Researcher: The target is a bacterial thioredoxin, a small redox protein, and the binder is a 94-residue helical minibinder.

Target sequence: MATLSNVTDSTFESEVLGAQGAVLVDFWAEWCVPCKMLAPVLERVAGELGDQVTIVKLDVQANPETPTRLGVLNLPTMILFRAGQELKRFGGAMPAGKLKQQLLETLA

Starting binder sequence: HRRRRFLRRMYRRLRRRYRRYRRYGPGGFEFLEFISNLFYFAFLQGRFPGKELDEEVLEKYLNGEELTEEEKEELMEYAKEVLEEFEERVILNQ

Here is the predicted structure of the unmutated complex.
């Protein structure tokens, strides 16, 4: 239902590192099948967690600098930021319940 | 160099997965992850992901369709080419 926002190499600092709350960044590509399977999971979790986390996407094909700088070695990778700092990263697709629980535990 | 170290780390992870799949056979969701990350590795080196693959095999993969054993073998041969090209260019010629 909700369409997740995109961030780019040029907006990453302001929109992710400079954000007021927690931000989960999904690193993906069009040719990454598990990334596409993760998309509906992210939409569900965003709906369920509401203001507790902002979920955004970064297309590594269009924006290769940020994932390289952050050491994103595999797709999908999700990285949780708060107050400009990386709190945790998650590799691979996973079910919505698991992702929700891990996010809530990290943010507690 | 940060970029060169980054690509070598990707290579080592992908090579381990490739060897595992050659020994035990590719299967399930983990194979999809492997191929997707091989495409990422190729992209970062300026190769067009999946360019060398038969168009029907690539389309089936991208749509998540069931692959025949022959089609899986084509993907494994593509993986071999990508990994060996990097190994020859970067690892063996250091």
């Amino acid at each position: 239902m909700a369409t997740l926002s995109n961030v780019t190499d040029s907006t990453f600092e302001s929109e992710v590192l400079g954000a007021q709350g927690a931000v989960l960044v999904d690193f993906w590509a069009e040719w990454c099948v598990p990334c596409k399977m993760l998309a509906p999971v992210l939409e569900r979790v965003a709906g369920e967690l509401g203001d507790q986390v902002t979920i955004v996407k970064l297309d590594v094909q269009a924006n290769p600098e940020t994932p390289t700088r952050l050491g994103v070695l595999n797709l999908p990778t999700m990285i949780l930021f708060r107050a400009g700092q990386e709190l945790k990263r998650f590799g691979g697709a996973m079910p919505a319940g698991k992702l929700k629980q891990q996010l809530l535990e990290t943010l507690a | 160099h940060r970029r060169r170290r980054f690509l070598r780390r990707m290579y080592r992870r992908l090579r381990r997965r490739y060897r595992r799949y050659r020994r035990y056979g590719p299967g399930g969701f983990e194979f999809l992850e492997f191929i997707s990350n091989l495409f990422y590795f190729a992209f970062l080196q300026g190769r067009f992901p999946g360019k060398e693959l038969d168009e029907e095999v690539l389309e089936k993969y991208l749509n998540g369709e069931e692959l025949t054993e022959e089609e899986k073998e084509e993907l494994m041969e593509y993986a071999k080419e990508v990994l060996e090209e990097f190994e020859e260019r970067v690892i063996l010629n250091q």

Where does the binder sit?

Modeller: Over the target's Trp31 to Met37 stretch, the neighbouring Val60 and Gln61, the helix bearing Thr68 and Arg69, and the loop from Gly71 to Leu75. All structures and binding effects here are computed predictions, not measurements.

Researcher: Arg2, in the binder's first helix, grazes target Arg69. Should Arg2→Ala count as a gain-of-binding mutation?

Modeller: No, predicted binding is about the same, so the starting design remains the current lead. Alanine makes no lasting contact, and the arginine probably contributes little.

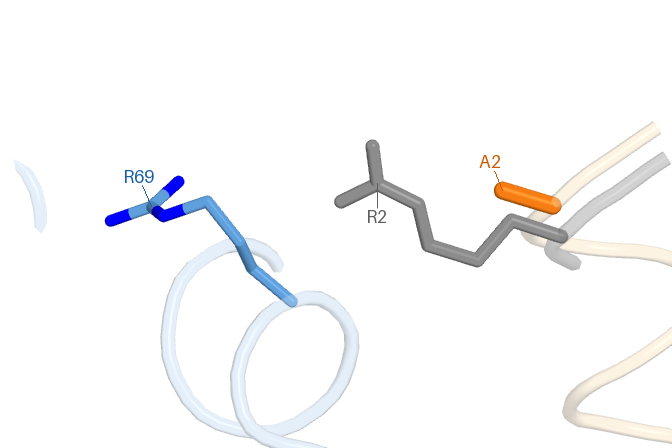
Arg2→Ala beside target Arg69, with the old side chain gray, the new one orange and the target blue. In every panel, a dashed line is a polar contact in that particular model; the discussion ignores those that don't recur across predictions.

Researcher: In the binder's second helix, Asn37 rests on target Asn74 and Leu75, and Tyr40 on target Trp31, Val60 and Leu75. They hydrogen-bond to the target backbone at Leu75 and Val72, respectively. Would Asn37→Leu + Tyr40→Phe be a gain or a loss?

Modeller: A predicted loss. Leu37 meets target Leu73, and Phe40 keeps the ring's packing and adds target Pro67. Both hydrogen bonds vanish, as does binder Ser36's to target Val33, although binder Tyr61 gains one to target Trp31. Leaving backbone groups unpartnered may be the cost, but neither mutation can be singled out.

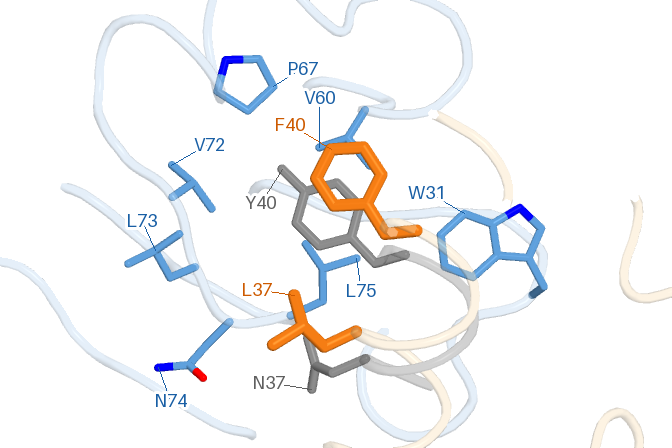
Asn37→Leu + Tyr40→Phe with target Trp31, Val60, Pro67 and Val72 to Leu75.

Researcher: Binder Pro26 lies in a loop, with no stable target contact. What is the expected outcome of Pro26→Val?

Modeller: Probably improved binding, and this design becomes the current lead. Valine makes no stable contact either, so the contacts don't explain the predicted gain.

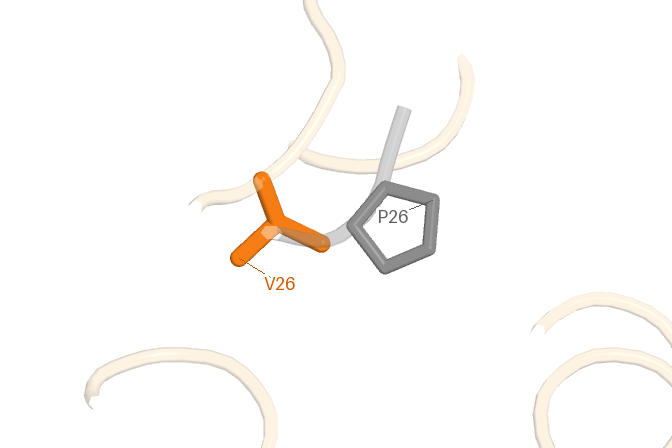
Pro26→Val, with no target residue near enough to draw.

Researcher: Leu32, in the binder's second helix, brushes target Val33 and Pro34. Does Leu32→Glu sacrifice binding strength?

Modeller: Yes, predicted strength drops. Glutamate lies against target Val33, while binder Pro49 leaves target Trp31 and binder Arg2 reaches target Thr68. A charge is probably unwelcome beside the nonpolar valine and proline.

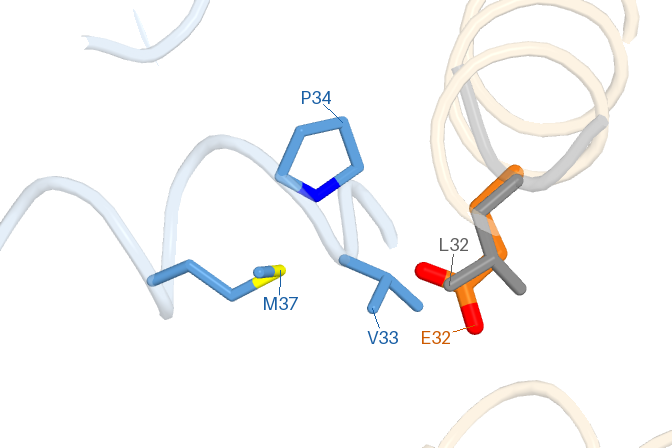
Leu32→Glu with target Val33, Pro34 and Met37.

Researcher: In the current lead, Tyr40 touches target Trp31, Val60, Leu73 and Leu75 and bonds to the Val72 backbone. Is Tyr40→Leu a gain-of-binding mutation?

Modeller: No, it is predicted to lose a great deal of binding. Leucine retains only target Val60 and Leu75, and binder Arg13 comes off target Leu73. Hydrophobicity alone apparently cannot replace the ring's reach and the hydroxyl's hydrogen bond.

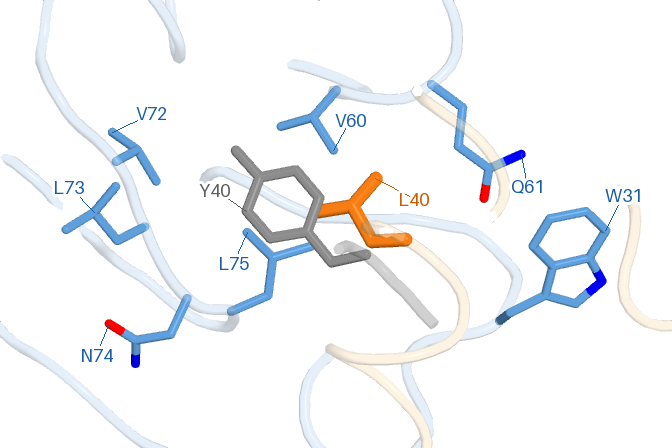
Tyr40→Leu with target Trp31, Val60 and Val72 to Leu75.

Researcher: Phe39 and Phe43, on the binder's second helix, both lean on target Trp31, and Phe43 also meets target Gln61. Would Phe39→Lys + Phe43→His be a gain or a loss?

Modeller: A loss, as modelled. Both keep those partners and His43 bonds to the Gln61 backbone, but binder Pro49 loses Trp31. The tryptophan may prefer nonpolar neighbours, though the two mutations' effects aren't separated.

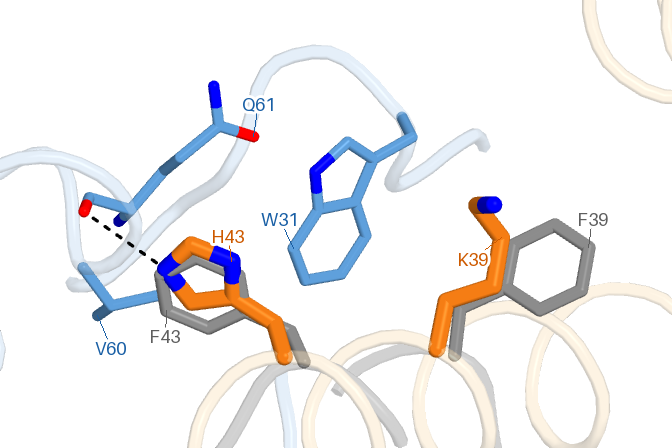
Phe39→Lys + Phe43→His with target Trp31, Val60 and Gln61.

Researcher: What is expected of Phe43→Tyr alone, at that same spot against target Trp31 and Gln61?

Modeller: Diminished binding is expected. Tyrosine keeps the packing and adds a hydrogen bond to the Gln61 backbone. As with histidine, that bond may not repay the cost of taking a polar group out of water.

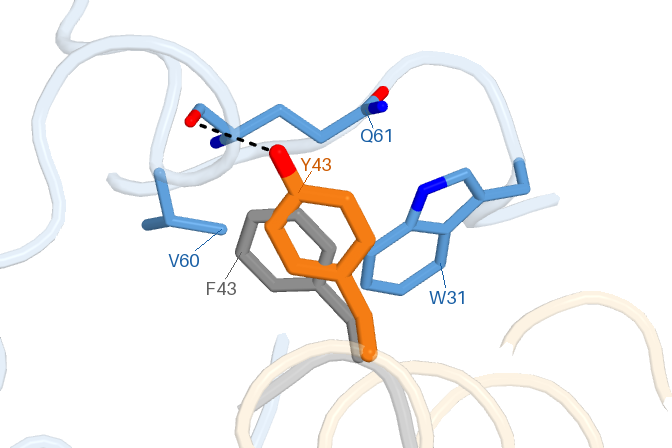
Phe43→Tyr with target Trp31, Val60 and Gln61.

Researcher: Binder Tyr40 bridges target Trp31, Val60 and the Val72 to Leu75 stretch. Does Tyr40→Ile sacrifice strength?

Modeller: Yes, the predicted loss is large. Isoleucine touches only target Ala29 and Leu75, with no hydrogen bond. Binder Arg13 also loses target Leu73, while binder Arg2 gains target Thr68. Like leucine, it seems too short to span this space.

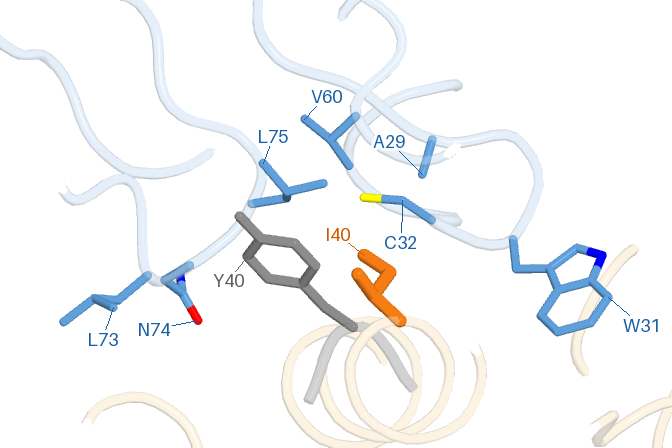
Tyr40→Ile with target Ala29, Trp31, Val60 and Leu75.

Researcher: Phe6, in the binder's first helix, covers target Thr68, Gly71, Val72 and Leu73. Should Phe6→Leu be considered a gain-of-binding mutation?

Modeller: Yes, it gains predicted binding and joins Val26 in the current lead. Leucine keeps all those partners except Val72, and binder Arg13 slips off target Leu73. The contacts alone don't explain the gain; perhaps a smaller nonpolar side chain fits more comfortably.

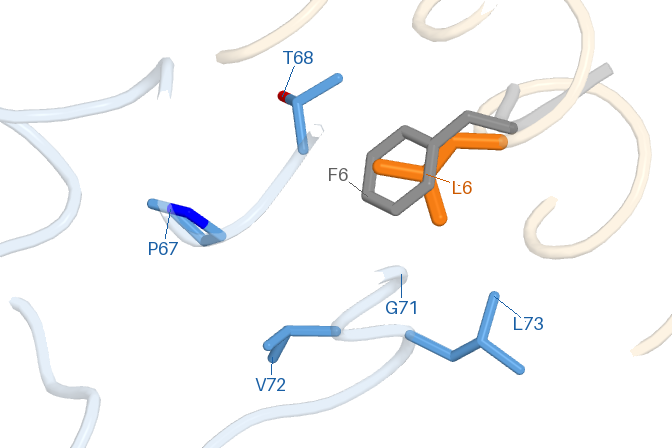
Phe6→Leu with target Thr68, Gly71, Val72 and Leu73.

Researcher: Binder Leu6 now sits on target Thr68, Gly71 and Leu73, while binder Leu32 skims target Val33, Pro34 and Met37. Would Leu6→Ile + Leu32→Glu be a gain or a loss?

Modeller: A computed loss. Ile6 gives up target Thr68, Glu32 settles on target Val33, and binder Tyr40 loses its contact with target Asn74. The glutamate is unfavorable by itself, so isoleucine's share is uncertain.

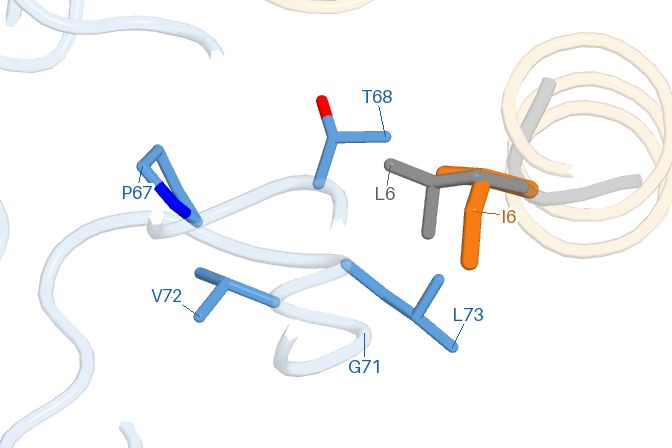
Leu6→Ile with target Thr68, Gly71 and Leu73.

Researcher: Leu44, in the binder's second helix, only just reaches target Pro64 and Thr68, and Phe48, in the following loop, has no persistent contact. What is the expected outcome of Leu44→Val + Phe48→Arg?

Modeller: The prediction is improved binding, and both enter the current lead. Neither new residue holds a target contact, but binder Phe43 now reaches target Val60. The helix may seat a little differently, with the credit belonging to the pair.

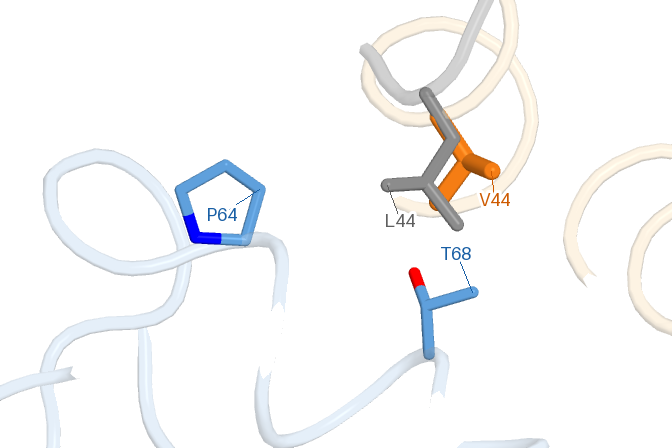
Leu44→Val with target Pro64 and Thr68.

Researcher: Ser36, in the binder's second helix, nestles against target Cys32 and hydrogen-bonds to the target's Val33 backbone. Does Ser36→Val sacrifice strength?

Modeller: Yes, modelled binding weakens. Valine touches target Cys32 and Pro34 but has no hydroxyl, and the added packing probably fails to compensate for the missing bond.

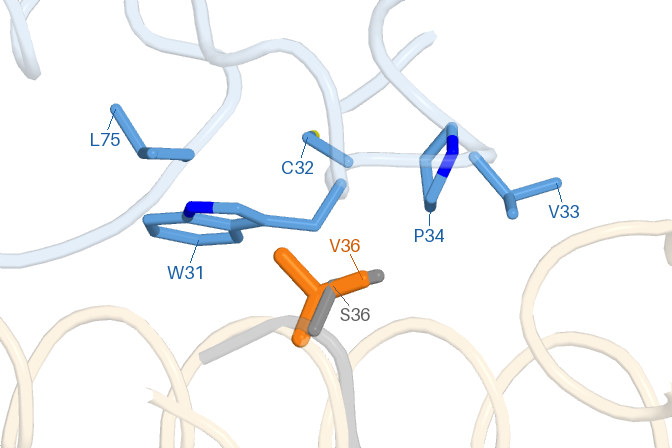
Ser36→Val with target Cys32, Val33 and Pro34.

Researcher: Met10, in the binder's first helix, presses on target Leu73, while Ser36 holds target Cys32 and Val33. Is Met10→Lys + Ser36→Arg a gain-of-binding design?

Modeller: No, predicted binding falls sharply, and the binder cannot be placed reliably enough to describe contacts. Arginine may be too bulky for serine's niche, and lysine puts a charge by a leucine. Either or both could be responsible.

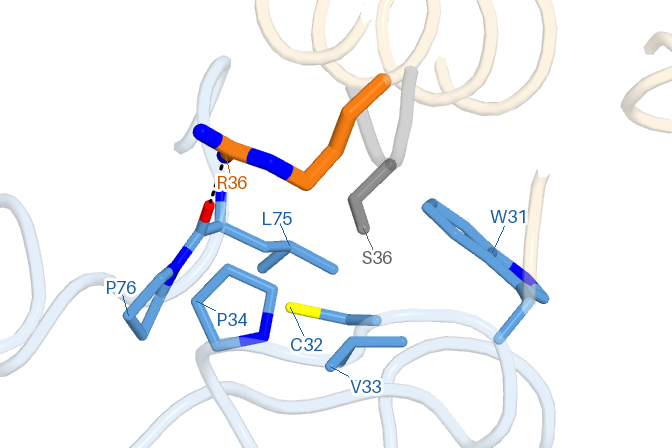
Ser36→Arg with target Trp31 to Pro34, Leu75 and Pro76.

Researcher: Arg13, in the current lead's first helix, lightly touches target Asn74. Would Arg13→Ser be a gain or a loss?

Modeller: Neither, by prediction, so Arg13 stays. Serine has no lasting target contact, which suggests that this light touch is dispensable.

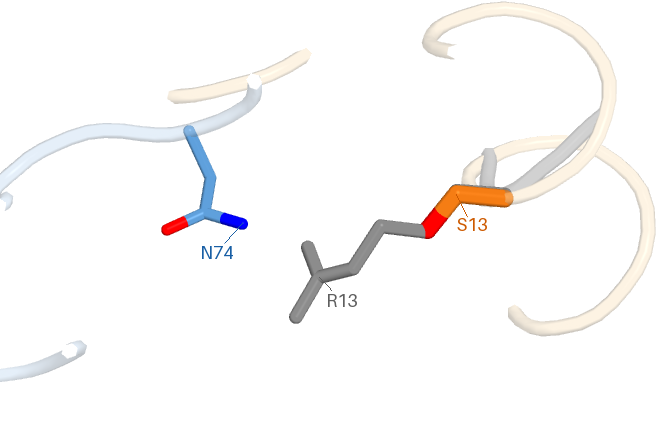
Arg13→Ser with target Asn74.

Researcher: Binder Arg9 and Met10, neighbours on that helix, both lie against target Leu73. What is expected of Arg9→Met + Met10→Ile?

Modeller: Binding is expected to be about unchanged, and the current lead stands. Both replacements still cover Leu73, which apparently accepts different hydrocarbon shapes.

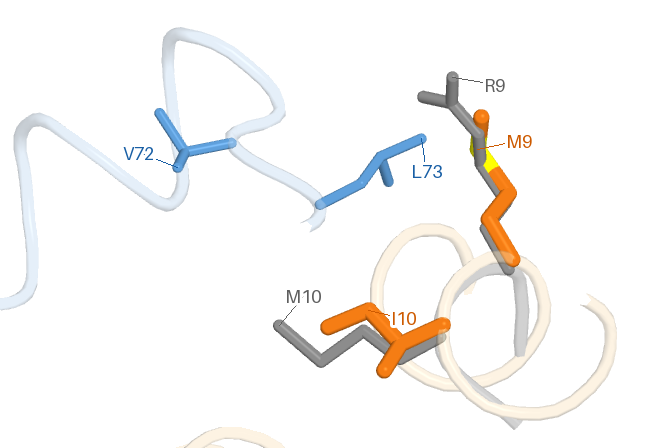
Arg9→Met + Met10→Ile with target Val72 and Leu73.

Researcher: Does Met10→Gly, at that same contact with target Leu73, sacrifice strength?

Modeller: Yes, heavily in the prediction. That contact disappears, binder Leu6 loses target Thr68, and binder Arg2 loses target Arg69. Glycine leaves no side chain to cover the leucine and may also loosen the helix.

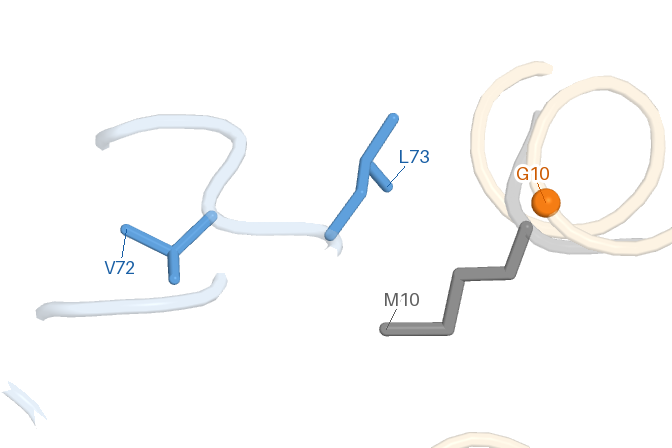
Met10→Gly with target Val72 and Leu73.

Researcher: Binder Leu6 contacts target Thr68, Gly71 and Leu73. Should Leu6→Arg count as a gain-of-binding mutation?

Modeller: No, it loses predicted binding. Arginine drops Gly71 but keeps the other two and hydrogen-bonds to target Thr68 and the Val72 backbone, while binder Arg13 regains target Leu73. Partly burying a charge probably costs more than those bonds return.

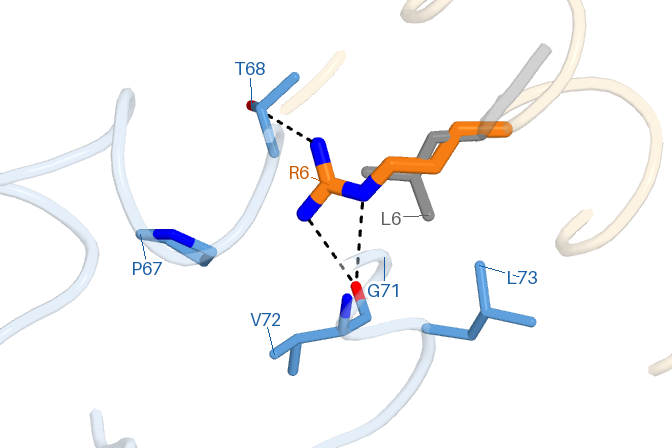
Leu6→Arg with target Thr68, Gly71, Val72 and Leu73.

Researcher: In the current lead, Arg2 lies against target Arg69, bringing two positive charges close. Would Arg2→Leu be a gain or a loss?

Modeller: Neither one is predicted, so Arg2 stays. Leucine only grazes target Thr68 and Arg69. Relief of repulsion may offset lost packing, or, as alanine also suggests, this position matters little.

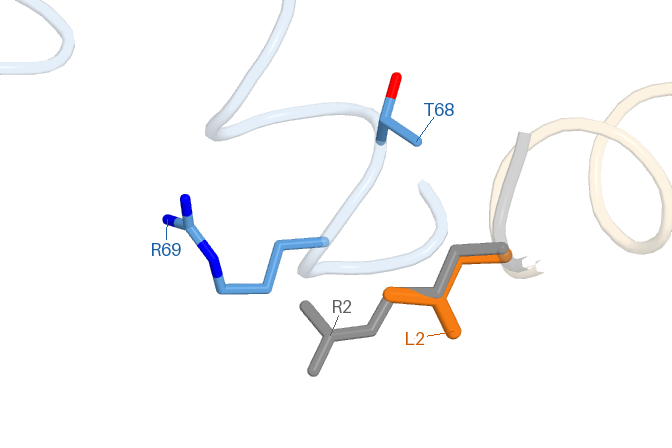
Arg2→Leu with target Thr68 and Arg69.

Researcher: Which design is best overall?

Modeller: The one carrying Phe6→Leu + Pro26→Val + Leu44→Val + Phe48→Arg. It is predicted to bind far better than the start, with a confidently modelled interface.

Final sequence: HRRRRLLRRMYRRLRRRYRRYRRYGVGGFEFLEFISNLFYFAFVQGRRPGKELDEEVLEKYLNGEELTEEEKEELMEYAKEVLEEFEERVILNQ

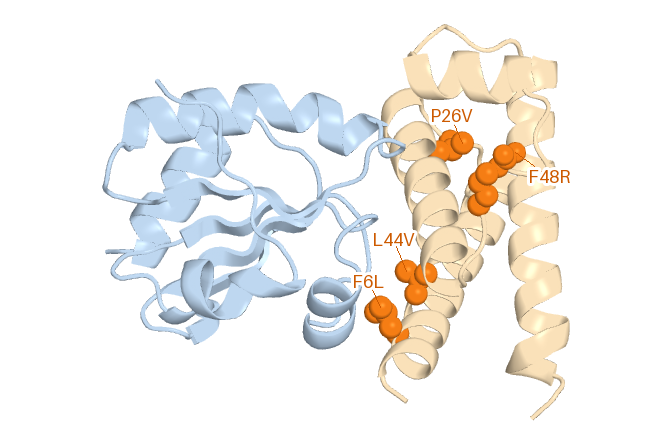
The whole final complex, with the target pale blue, the binder pale orange and side chains that differ from the start as orange spheres.

Researcher: What does this target want from a binder?

Modeller: The predictions favor a helix that pairs with exposed target backbone and surrounds those bonds with nonpolar packing. Binder Tyr40 is central, spanning target Trp31, Val60 and Leu75 while bonding to Val72. The small binder Ser36 bonds to target Val33, and binder Asn37 to target Leu75, though Asn37 is never varied alone. Binder Phe39 and Phe43 cover target Trp31, with phenylalanine preferred to tyrosine at 43.

Over target Leu73, they favor leucine at binder position 6 and a substantial nonpolar side chain at 10, while positions 2 and 13 tolerate change. Binder Val26 and the Val44 and Arg48 pair are favored without lasting contacts of their own.

They disfavor aliphatic replacements for Tyr40, valine at 36, glycine at 10, glutamate at 32 and arginine at 6. At binder positions 6 and 43, a fitting nonpolar side chain is predicted to serve better than a more polar one that adds hydrogen bonds.